Biochemist: The target is a protein-tyrosine-phosphatase from Actinomycetota: MPISVLFVCMGNHCRSPAAQAVAQHEAAKQGFHHVVFDSAGTTGHHRGDHPHPLAAAEGARRGYRVNHIGRLIHPDDFARFDLIVAMDSYNIDDLRRLGGSIDQRGGFYRTVEPEQLQLLRRWDPYGMPGDEEIADPWGKGPAAYREMFDVIERCIPPMVEHLAWLMSETV

The starting nanobody is: QLQLVESGGGLVQAGGSMRLSCAASGSIIDSMMGWHRQAPGKQRELVAAIVMSRAVDDDSVKGRFTISRDNTKNTVYLQMNSLKVEDTAVYYCARYWIAIEPEMYWGQGTQVTVSS

Here is the predicted structure of the unmutated complex.
Amino acid sequence: MPISVLFVCMGNHCRSPAAQAVAQHEAAKQGFHHVVFDSAGTTGHHRGDHPHPLAAAEGARRGYRVNHIGRLIHPDDFARFDLIVAMDSYNIDDLRRLGGSIDQRGGFYRTVEPEQLQLLRRWDPYGMPGDEEIADPWGKGPAAYREMFDVIERCIPPMVEHLAWLMSETV
Amino acid sequence: QLQLVESGGGLVQAGGSMRLSCAASGSIIDSMMGWHRQAPGKQRELVAAIVMSRAVDDDSVKGRFTISRDNTKNTVYLQMNSLKVEDTAVYYCARYWIAIEPEMYWGQGTQVTVSS
């Protein structure tokens, strides 16, 4: 019934929790309620952790609640989510491998559909082939987190508009 | 194959206005569309881009150019105001196909010449 969207980065600590928070805020702002957002990491390094303090602080400064507790992507996520939105090409590579691994190990064949897996910056009006990634701000200062949010804020509004349009076209 | 056809270029006096059109052979509603330009001896550069209803312009044209789209006509527009001689270039419409393996489609270009 609602469209389900999973944001993915490596740790689920900086980029994907921020994207989730902005997307929840923006969907409510646009009056689009037939959507569910979650986020996950391709590694478990920050499993159970609160978002990075700099991501939470910059989010709060902009009016977002960045409070998602980090989790590792689960094999079932590929079946549960209509759209999986990655931050960079490393995330894409990991997601393709993880989707295929489930098929091999579980006796259950599942592949990530091409339309299911997207880069967030595909919705960035400044995005170009070869410039479609959101840099990992980990280990950098507050300016890197401001840049991260600037990019996320460019991408999410048109993404939500696109999803709303897709839901309306089912008529 | 998707085709993009630009029109509306030509000669215009500095300070004038001009509107470029880009007709697409297929639906553009779920695509990023943009205008780029190339002056003689220079690299092709972004002028403006639009995704859904969200538009941006490059600093070189800051507030003077406006990109818009009419999805029912599969057409993208570039409204150019307060034209300057340095805006003289070939203007290209571009479609950026949104996928993991992104593709860039270009029109043939339309010449814009701004005289003093």

Structural biologist: All structures and binding outcomes here come from computed models of the complex, not from measurements.

Biochemist: Numbering sequentially along each chain, the binder's CDR3 Ile100 touches target Ile92, Arg96 and Leu117. True or false: p.Ile100Gly changes binding very little.

Structural biologist: False; predicted binding deteriorates sharply. No reliable pose emerges, so I can only infer that this CDR3 depends on those side-chain contacts.

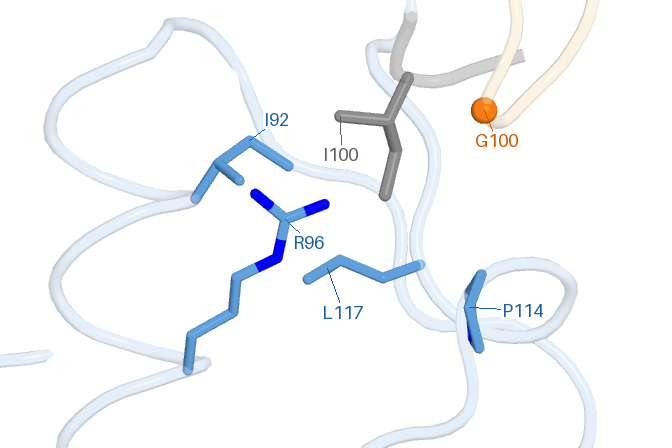
The p.Ile100Gly site, with the old residue gray, the new orange, and target Ile92, Arg96, Pro114 and Leu117 blue. Here and below, any dashes link polar atoms that lie close in one sampled model; the description keeps to bonds found in a majority of the models.

Biochemist: In CDR2, Val51 sits against target Trp123, Pro125 and Pro158. Would p.Val51Ile hurt the binder's grip?

Structural biologist: Yes, it is predicted to weaken binding greatly. The complex has no dependable arrangement; perhaps this hydrophobic patch leaves no room for another carbon.

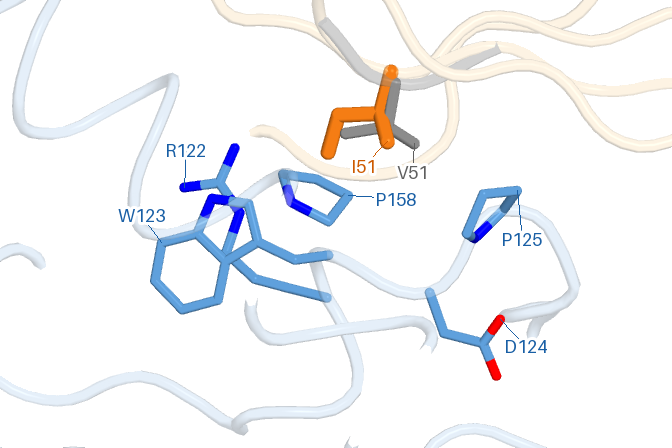
Substitution p.Val51Ile, with target Trp123, Pro125 and Pro158.

Biochemist: Asp30 in CDR1 contacts target His162. Would p.Asp30Asn make the binder better?

Structural biologist: Probably not; it looks far worse, with no trustworthy pose. Asparagine keeps the size but loses the charge, which may matter beside the histidine.

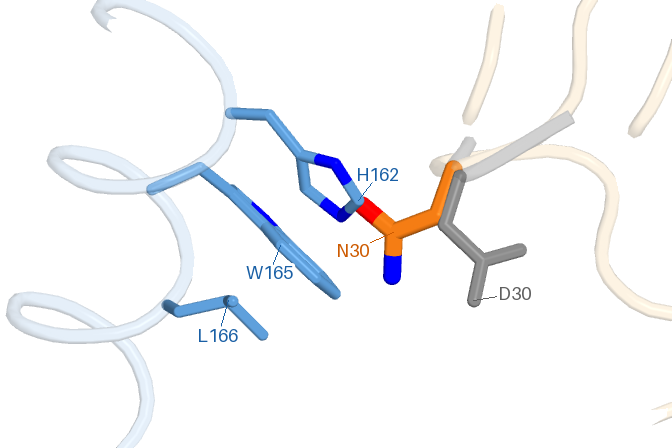
Substitution p.Asp30Asn laid onto the earlier pose, with target His162, Trp165 and Leu166.

Biochemist: In CDR2, Met52 touches target Pro158, Glu161 and His162, while Val56 touches Pro125 and Tyr126. Is p.Met52Trp with p.Val56Tyr deleterious?

Structural biologist: Yes, severely so in the prediction, which cannot place the binder reliably. Aromatic bulk may crowd the interface, but this trial cannot separate the substitutions.

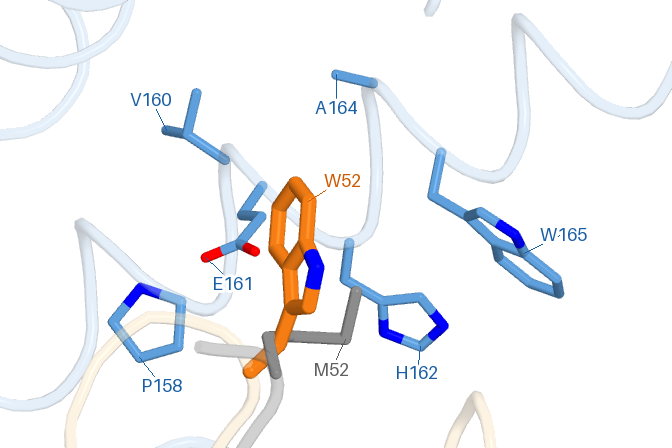
Substitution p.Met52Trp laid onto the earlier pose, with target Pro158, Glu161, His162 and Trp165.

Biochemist: CDR2 Arg54 forms a salt bridge with target Glu26 and touches Pro157 and Pro158; CDR3 Ala99 grazes target Gln118. True or false: p.Arg54Ser with p.Ala99Phe makes little difference.

Structural biologist: False; predicted binding improves greatly, making this the running best. Ser54 retains only Pro158. Phe99 lies against target Gln118, Trp123, His162 and Leu166, and its backbone hydrogen-bonds to Gln118. Binder Asp30 and Tyr96 gain hydrogen bonds to His162 and Arg122 respectively, while Ile100 leaves target Arg96 and Leu117. Filling a largely hydrophobic pocket plausibly helps, though neither substitution is tested alone.

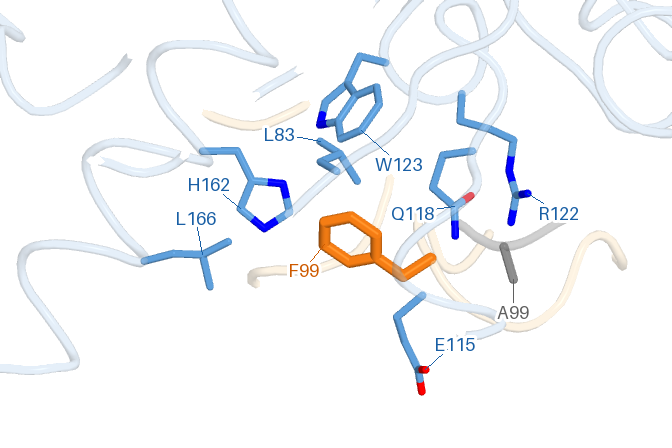
Substitution p.Ala99Phe, with target Gln118, Trp123, His162 and Leu166.

Biochemist: Beside Phe99 in that pocket, binder Ile98 touches target Trp123 and makes a backbone hydrogen bond to Arg122. Would p.Ile98Val with p.Phe99Arg loosen the grip?

Structural biologist: Yes, modelled binding is much weaker. Val98 merely touches Arg122, Arg99 finds no stable partner, and binder Tyr96 loses Arg122. A charge probably suits the pocket poorly, but either substitution could be responsible.

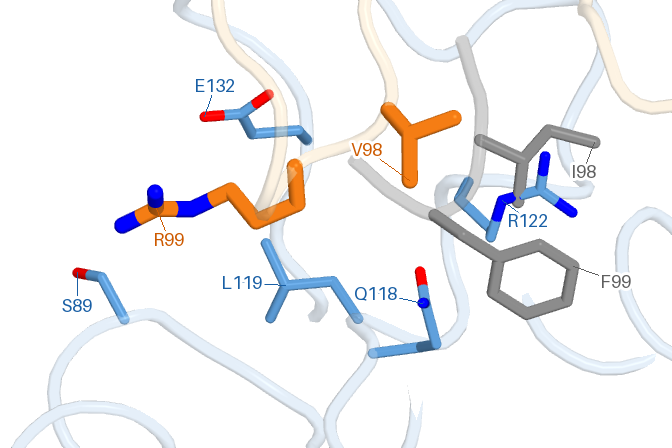
Substitutions p.Ile98Val and p.Phe99Arg, with the old binder laid onto the new pose near target Gln118 and Arg122.

Biochemist: Would p.Ile98Val alone, at that contact with target Arg122 and Trp123, improve the running best?

Structural biologist: Probably not; it looks much worse. Val98 keeps both partners, but binder Trp97 loses its backbone hydrogen bond to Arg122, and Tyr96 stops resting against target Glu132. Isoleucine may help position the surrounding loop.

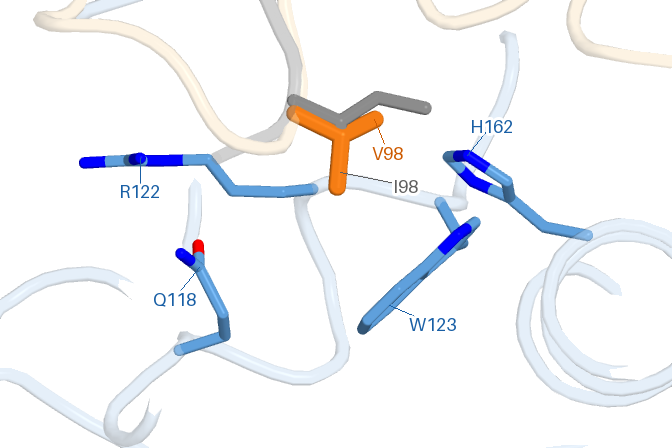
Substitution p.Ile98Val, with target Arg122, Trp123 and His162.

Biochemist: Binder Val51 still nestles among target Trp123, Pro125 and Pro158. Is p.Val51Tyr deleterious?

Structural biologist: Yes, the predicted loss is large. Tyr51 keeps Pro158 and hydrogen-bonds to target His162, but gives up Trp123 and Pro125. Like isoleucine, it seems too big for valine's niche.

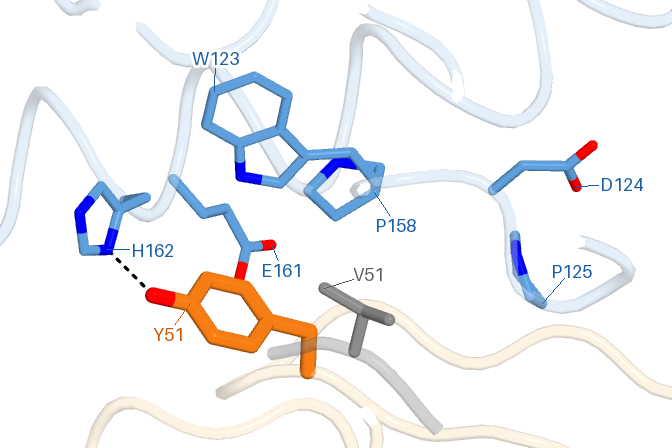
Substitution p.Val51Tyr, with target Trp123, Pro125, Pro158 and His162.

Biochemist: Binder Met52 lies along target Pro158, Glu161 and His162. True or false: p.Met52Gln hardly affects binding.

Structural biologist: False; computed binding deteriorates markedly. Gln52 hydrogen-bonds to target Trp165 instead, the pose shifts, and binder Asp30 loses His162. A polar amide probably cannot reproduce methionine's nonpolar fit.

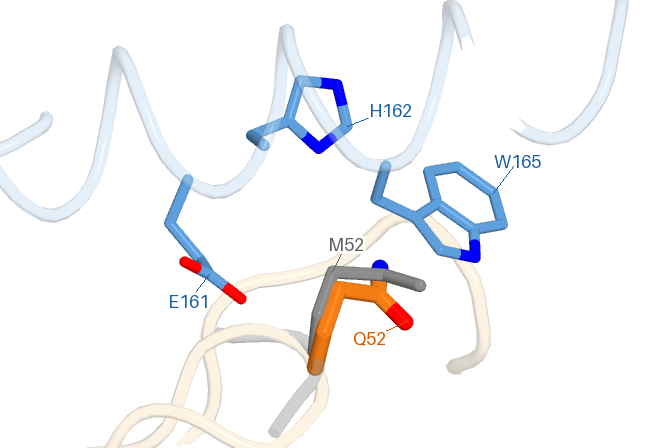
Substitution p.Met52Gln, with the old binder laid onto the new pose near target Glu161, His162 and Trp165.

Biochemist: Binder Val56 meets target Pro125 and Tyr126. Would p.Val56Tyr alone hurt the grip?

Structural biologist: No, binding is expected to hold steady, and the running best keeps valine. Tyr56 touches the same pair, though contacts elsewhere rearrange. This tolerance casts suspicion on Trp52 in the earlier double substitution, albeit in a different background.

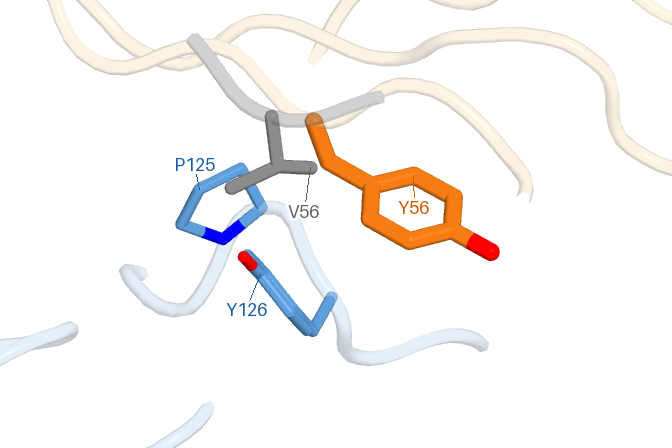
Substitution p.Val56Tyr, with target Pro125 and Tyr126.

Biochemist: Binder Phe99 sits among target Gln118, Trp123, His162 and Leu166. Would p.Phe99Tyr make the binder better?

Structural biologist: Probably not; it looks worse. The pose shifts, and Tyr99 lies against target Pro114, Glu115 and Gln118. The added hydroxyl may be hard to bury in the pocket.

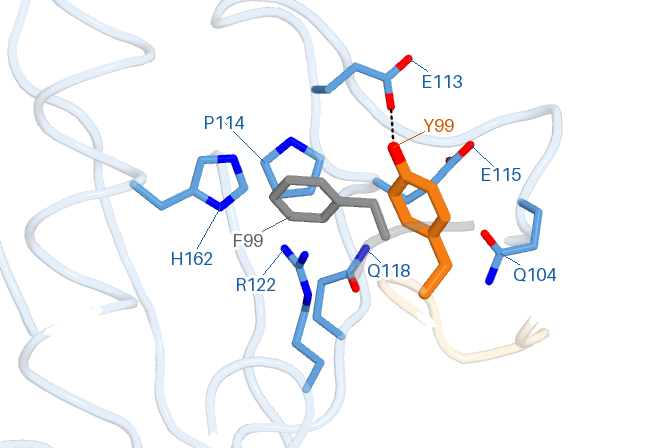
Substitution p.Phe99Tyr, with target Pro114, Glu115 and Gln118.

Biochemist: In the running best, Ile100 only brushes target Arg122. Is p.Ile100Gly deleterious here?

Structural biologist: No; it is predicted to be highly advantageous and joins the running best. Gly100 makes a backbone hydrogen bond to Arg122, although binder Tyr96 and Phe99 each lose a hydrogen bond. With isoleucine's original contacts already gone, removing it probably costs little, and glycine's flexibility may let the backbone reach the arginine. The same substitution can thus have opposite effects in different backgrounds.

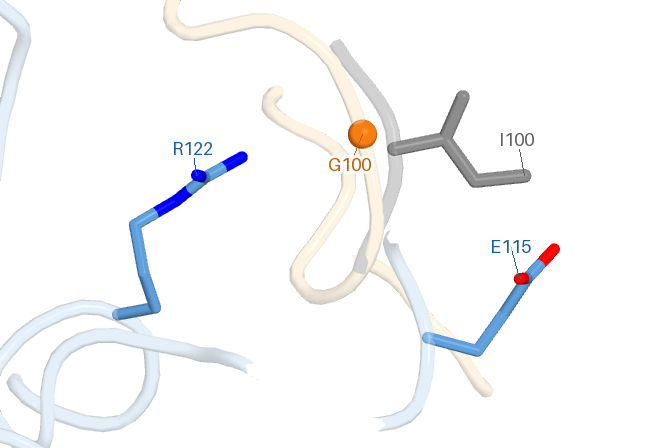
Substitution p.Ile100Gly, with target Glu115 and Arg122.

Biochemist: Met32 in CDR1 touches target Pro125. True or false: p.Met32Lys changes binding very little.

Structural biologist: False; predicted binding improves, giving a new running best. Lys32 keeps Pro125 and hydrogen-bonds to the backbone of target Asp124 and Gly127, while binder Tyr96 regains its bond to Arg122. Lysine likely preserves the packing while offering an amine to the loop's carbonyls.

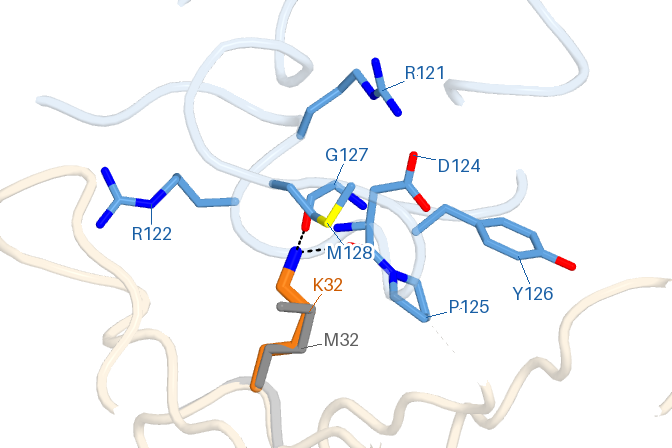
Substitution p.Met32Lys, with target Asp124, Pro125 and Gly127.

Biochemist: CDR2 Ser53 hydrogen-bonds to target Glu161 through both backbone and side chain. Would p.Ser53Lys weaken the grip?

Structural biologist: No, modelled binding holds steady, so serine stays. Lys53 rests against Glu161 and keeps the backbone bond, which may be the more important one.

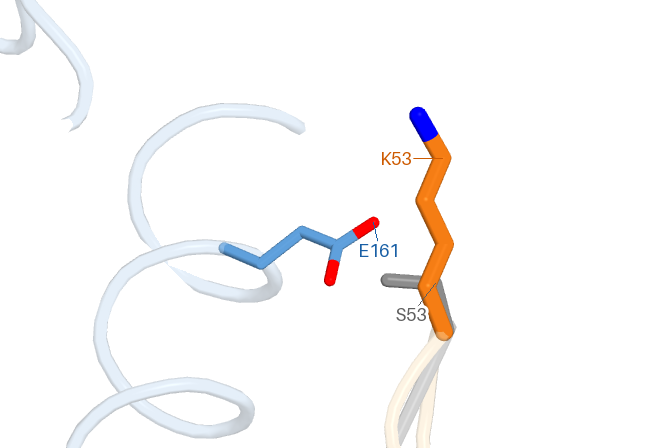
Substitution p.Ser53Lys, with target Glu161.

Biochemist: CDR3 Glu103 scarcely reaches target Pro129. Would p.Glu103Ala improve the binder?

Structural biologist: Probably not; it looks unchanged and is not carried forward. Alanine's contact is equally marginal, suggesting this position contributes little.

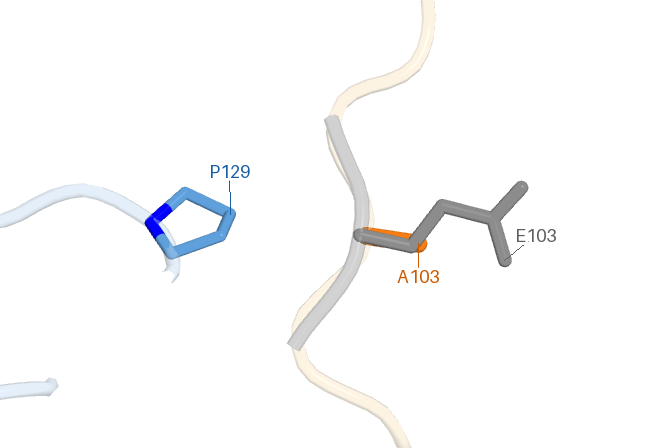
Substitution p.Glu103Ala, with target Pro129.

Biochemist: Binder Lys32 bonds to target Asp124 and Gly127, while Met52 now spans target Pro158, Glu161, His162 and Trp165. Is p.Lys32Asp with p.Met52Phe deleterious?

Structural biologist: Yes, predicted binding falls steeply, leaving no credible pose. Aspartate cannot donate lysine's hydrogen bonds, and a rigid ring may fit less well than methionine, but their effects cannot be separated.

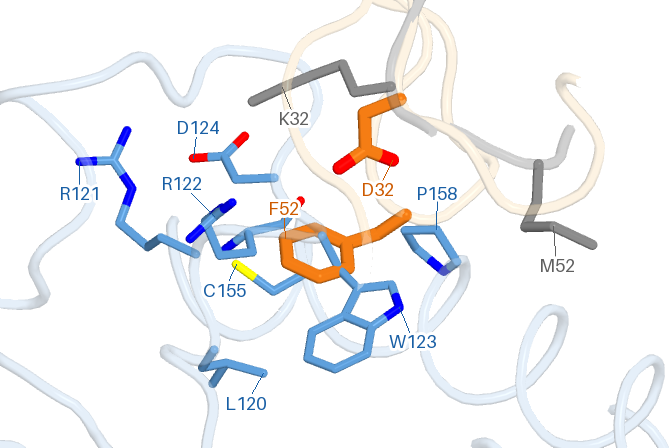
Substitutions p.Lys32Asp and p.Met52Phe laid onto the earlier pose, with target Trp123, Asp124 and Pro158.

Biochemist: Binder Ser54 touches target Pro158. True or false: p.Ser54Thr makes little difference.

Structural biologist: True, by prediction, and serine stays. Thr54 adds contact with target Pro125, while binder Lys32 loses its bond to Asp124; the changes may offset each other.

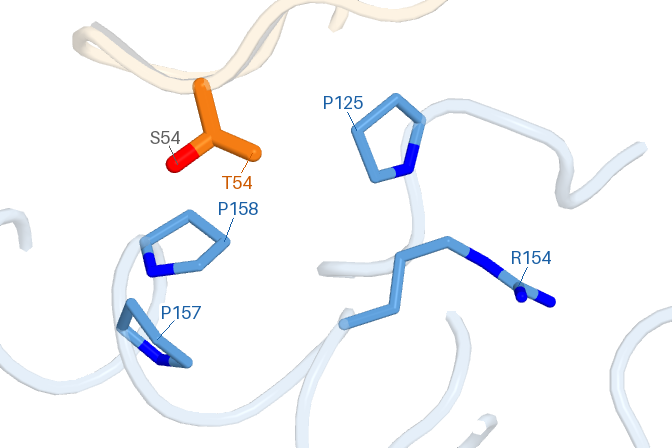
Substitution p.Ser54Thr, with target Pro125 and Pro158.

Biochemist: Which design is best overall?

Structural biologist: The one carrying p.Met32Lys, p.Arg54Ser, p.Ala99Phe and p.Ile100Gly: QLQLVESGGGLVQAGGSMRLSCAASGSIIDSKMGWHRQAPGKQRELVAAIVMSSAVDDDSVKGRFTISRDNTKNTVYLQMNSLKVEDTAVYYCARYWIFGEPEMYWGQGTQVTVSS

It is predicted to bind far better than the starting nanobody, with a confidently modelled interface.

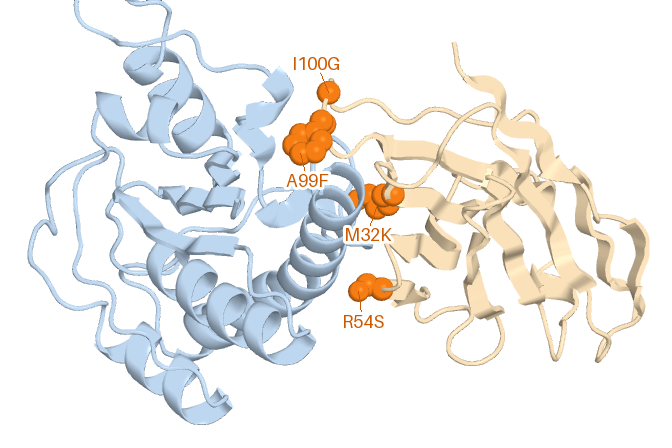
The whole final complex, with the target pale blue, the binder pale orange and side chains that differ from the start as orange spheres.

Biochemist: What does this target want from a binder?

Structural biologist: The predictions favor closely fitted hydrophobic side chains, binder Val51, Met52, Ile98 and Phe99, over the target surface around Trp123, Pro125, Pro158 and His162. Hydrogen bonds surround them: binder Asp30 to His162, Lys32 to the backbone of Asp124 and Gly127, and Tyr96 and the CDR3 backbone to Arg122. Gly100 is favored with Ser54 and Phe99 present, but not in the starting design.

Binder positions 53, 54, 56 and 103 tolerate some change. The models argue against enlarging Val51, shortening Ile98, neutralizing Asp30, or making Met52 or Phe99 more polar. Aromatics at 52 and an acid at 32 also look risky, though that evidence comes only from paired substitutions.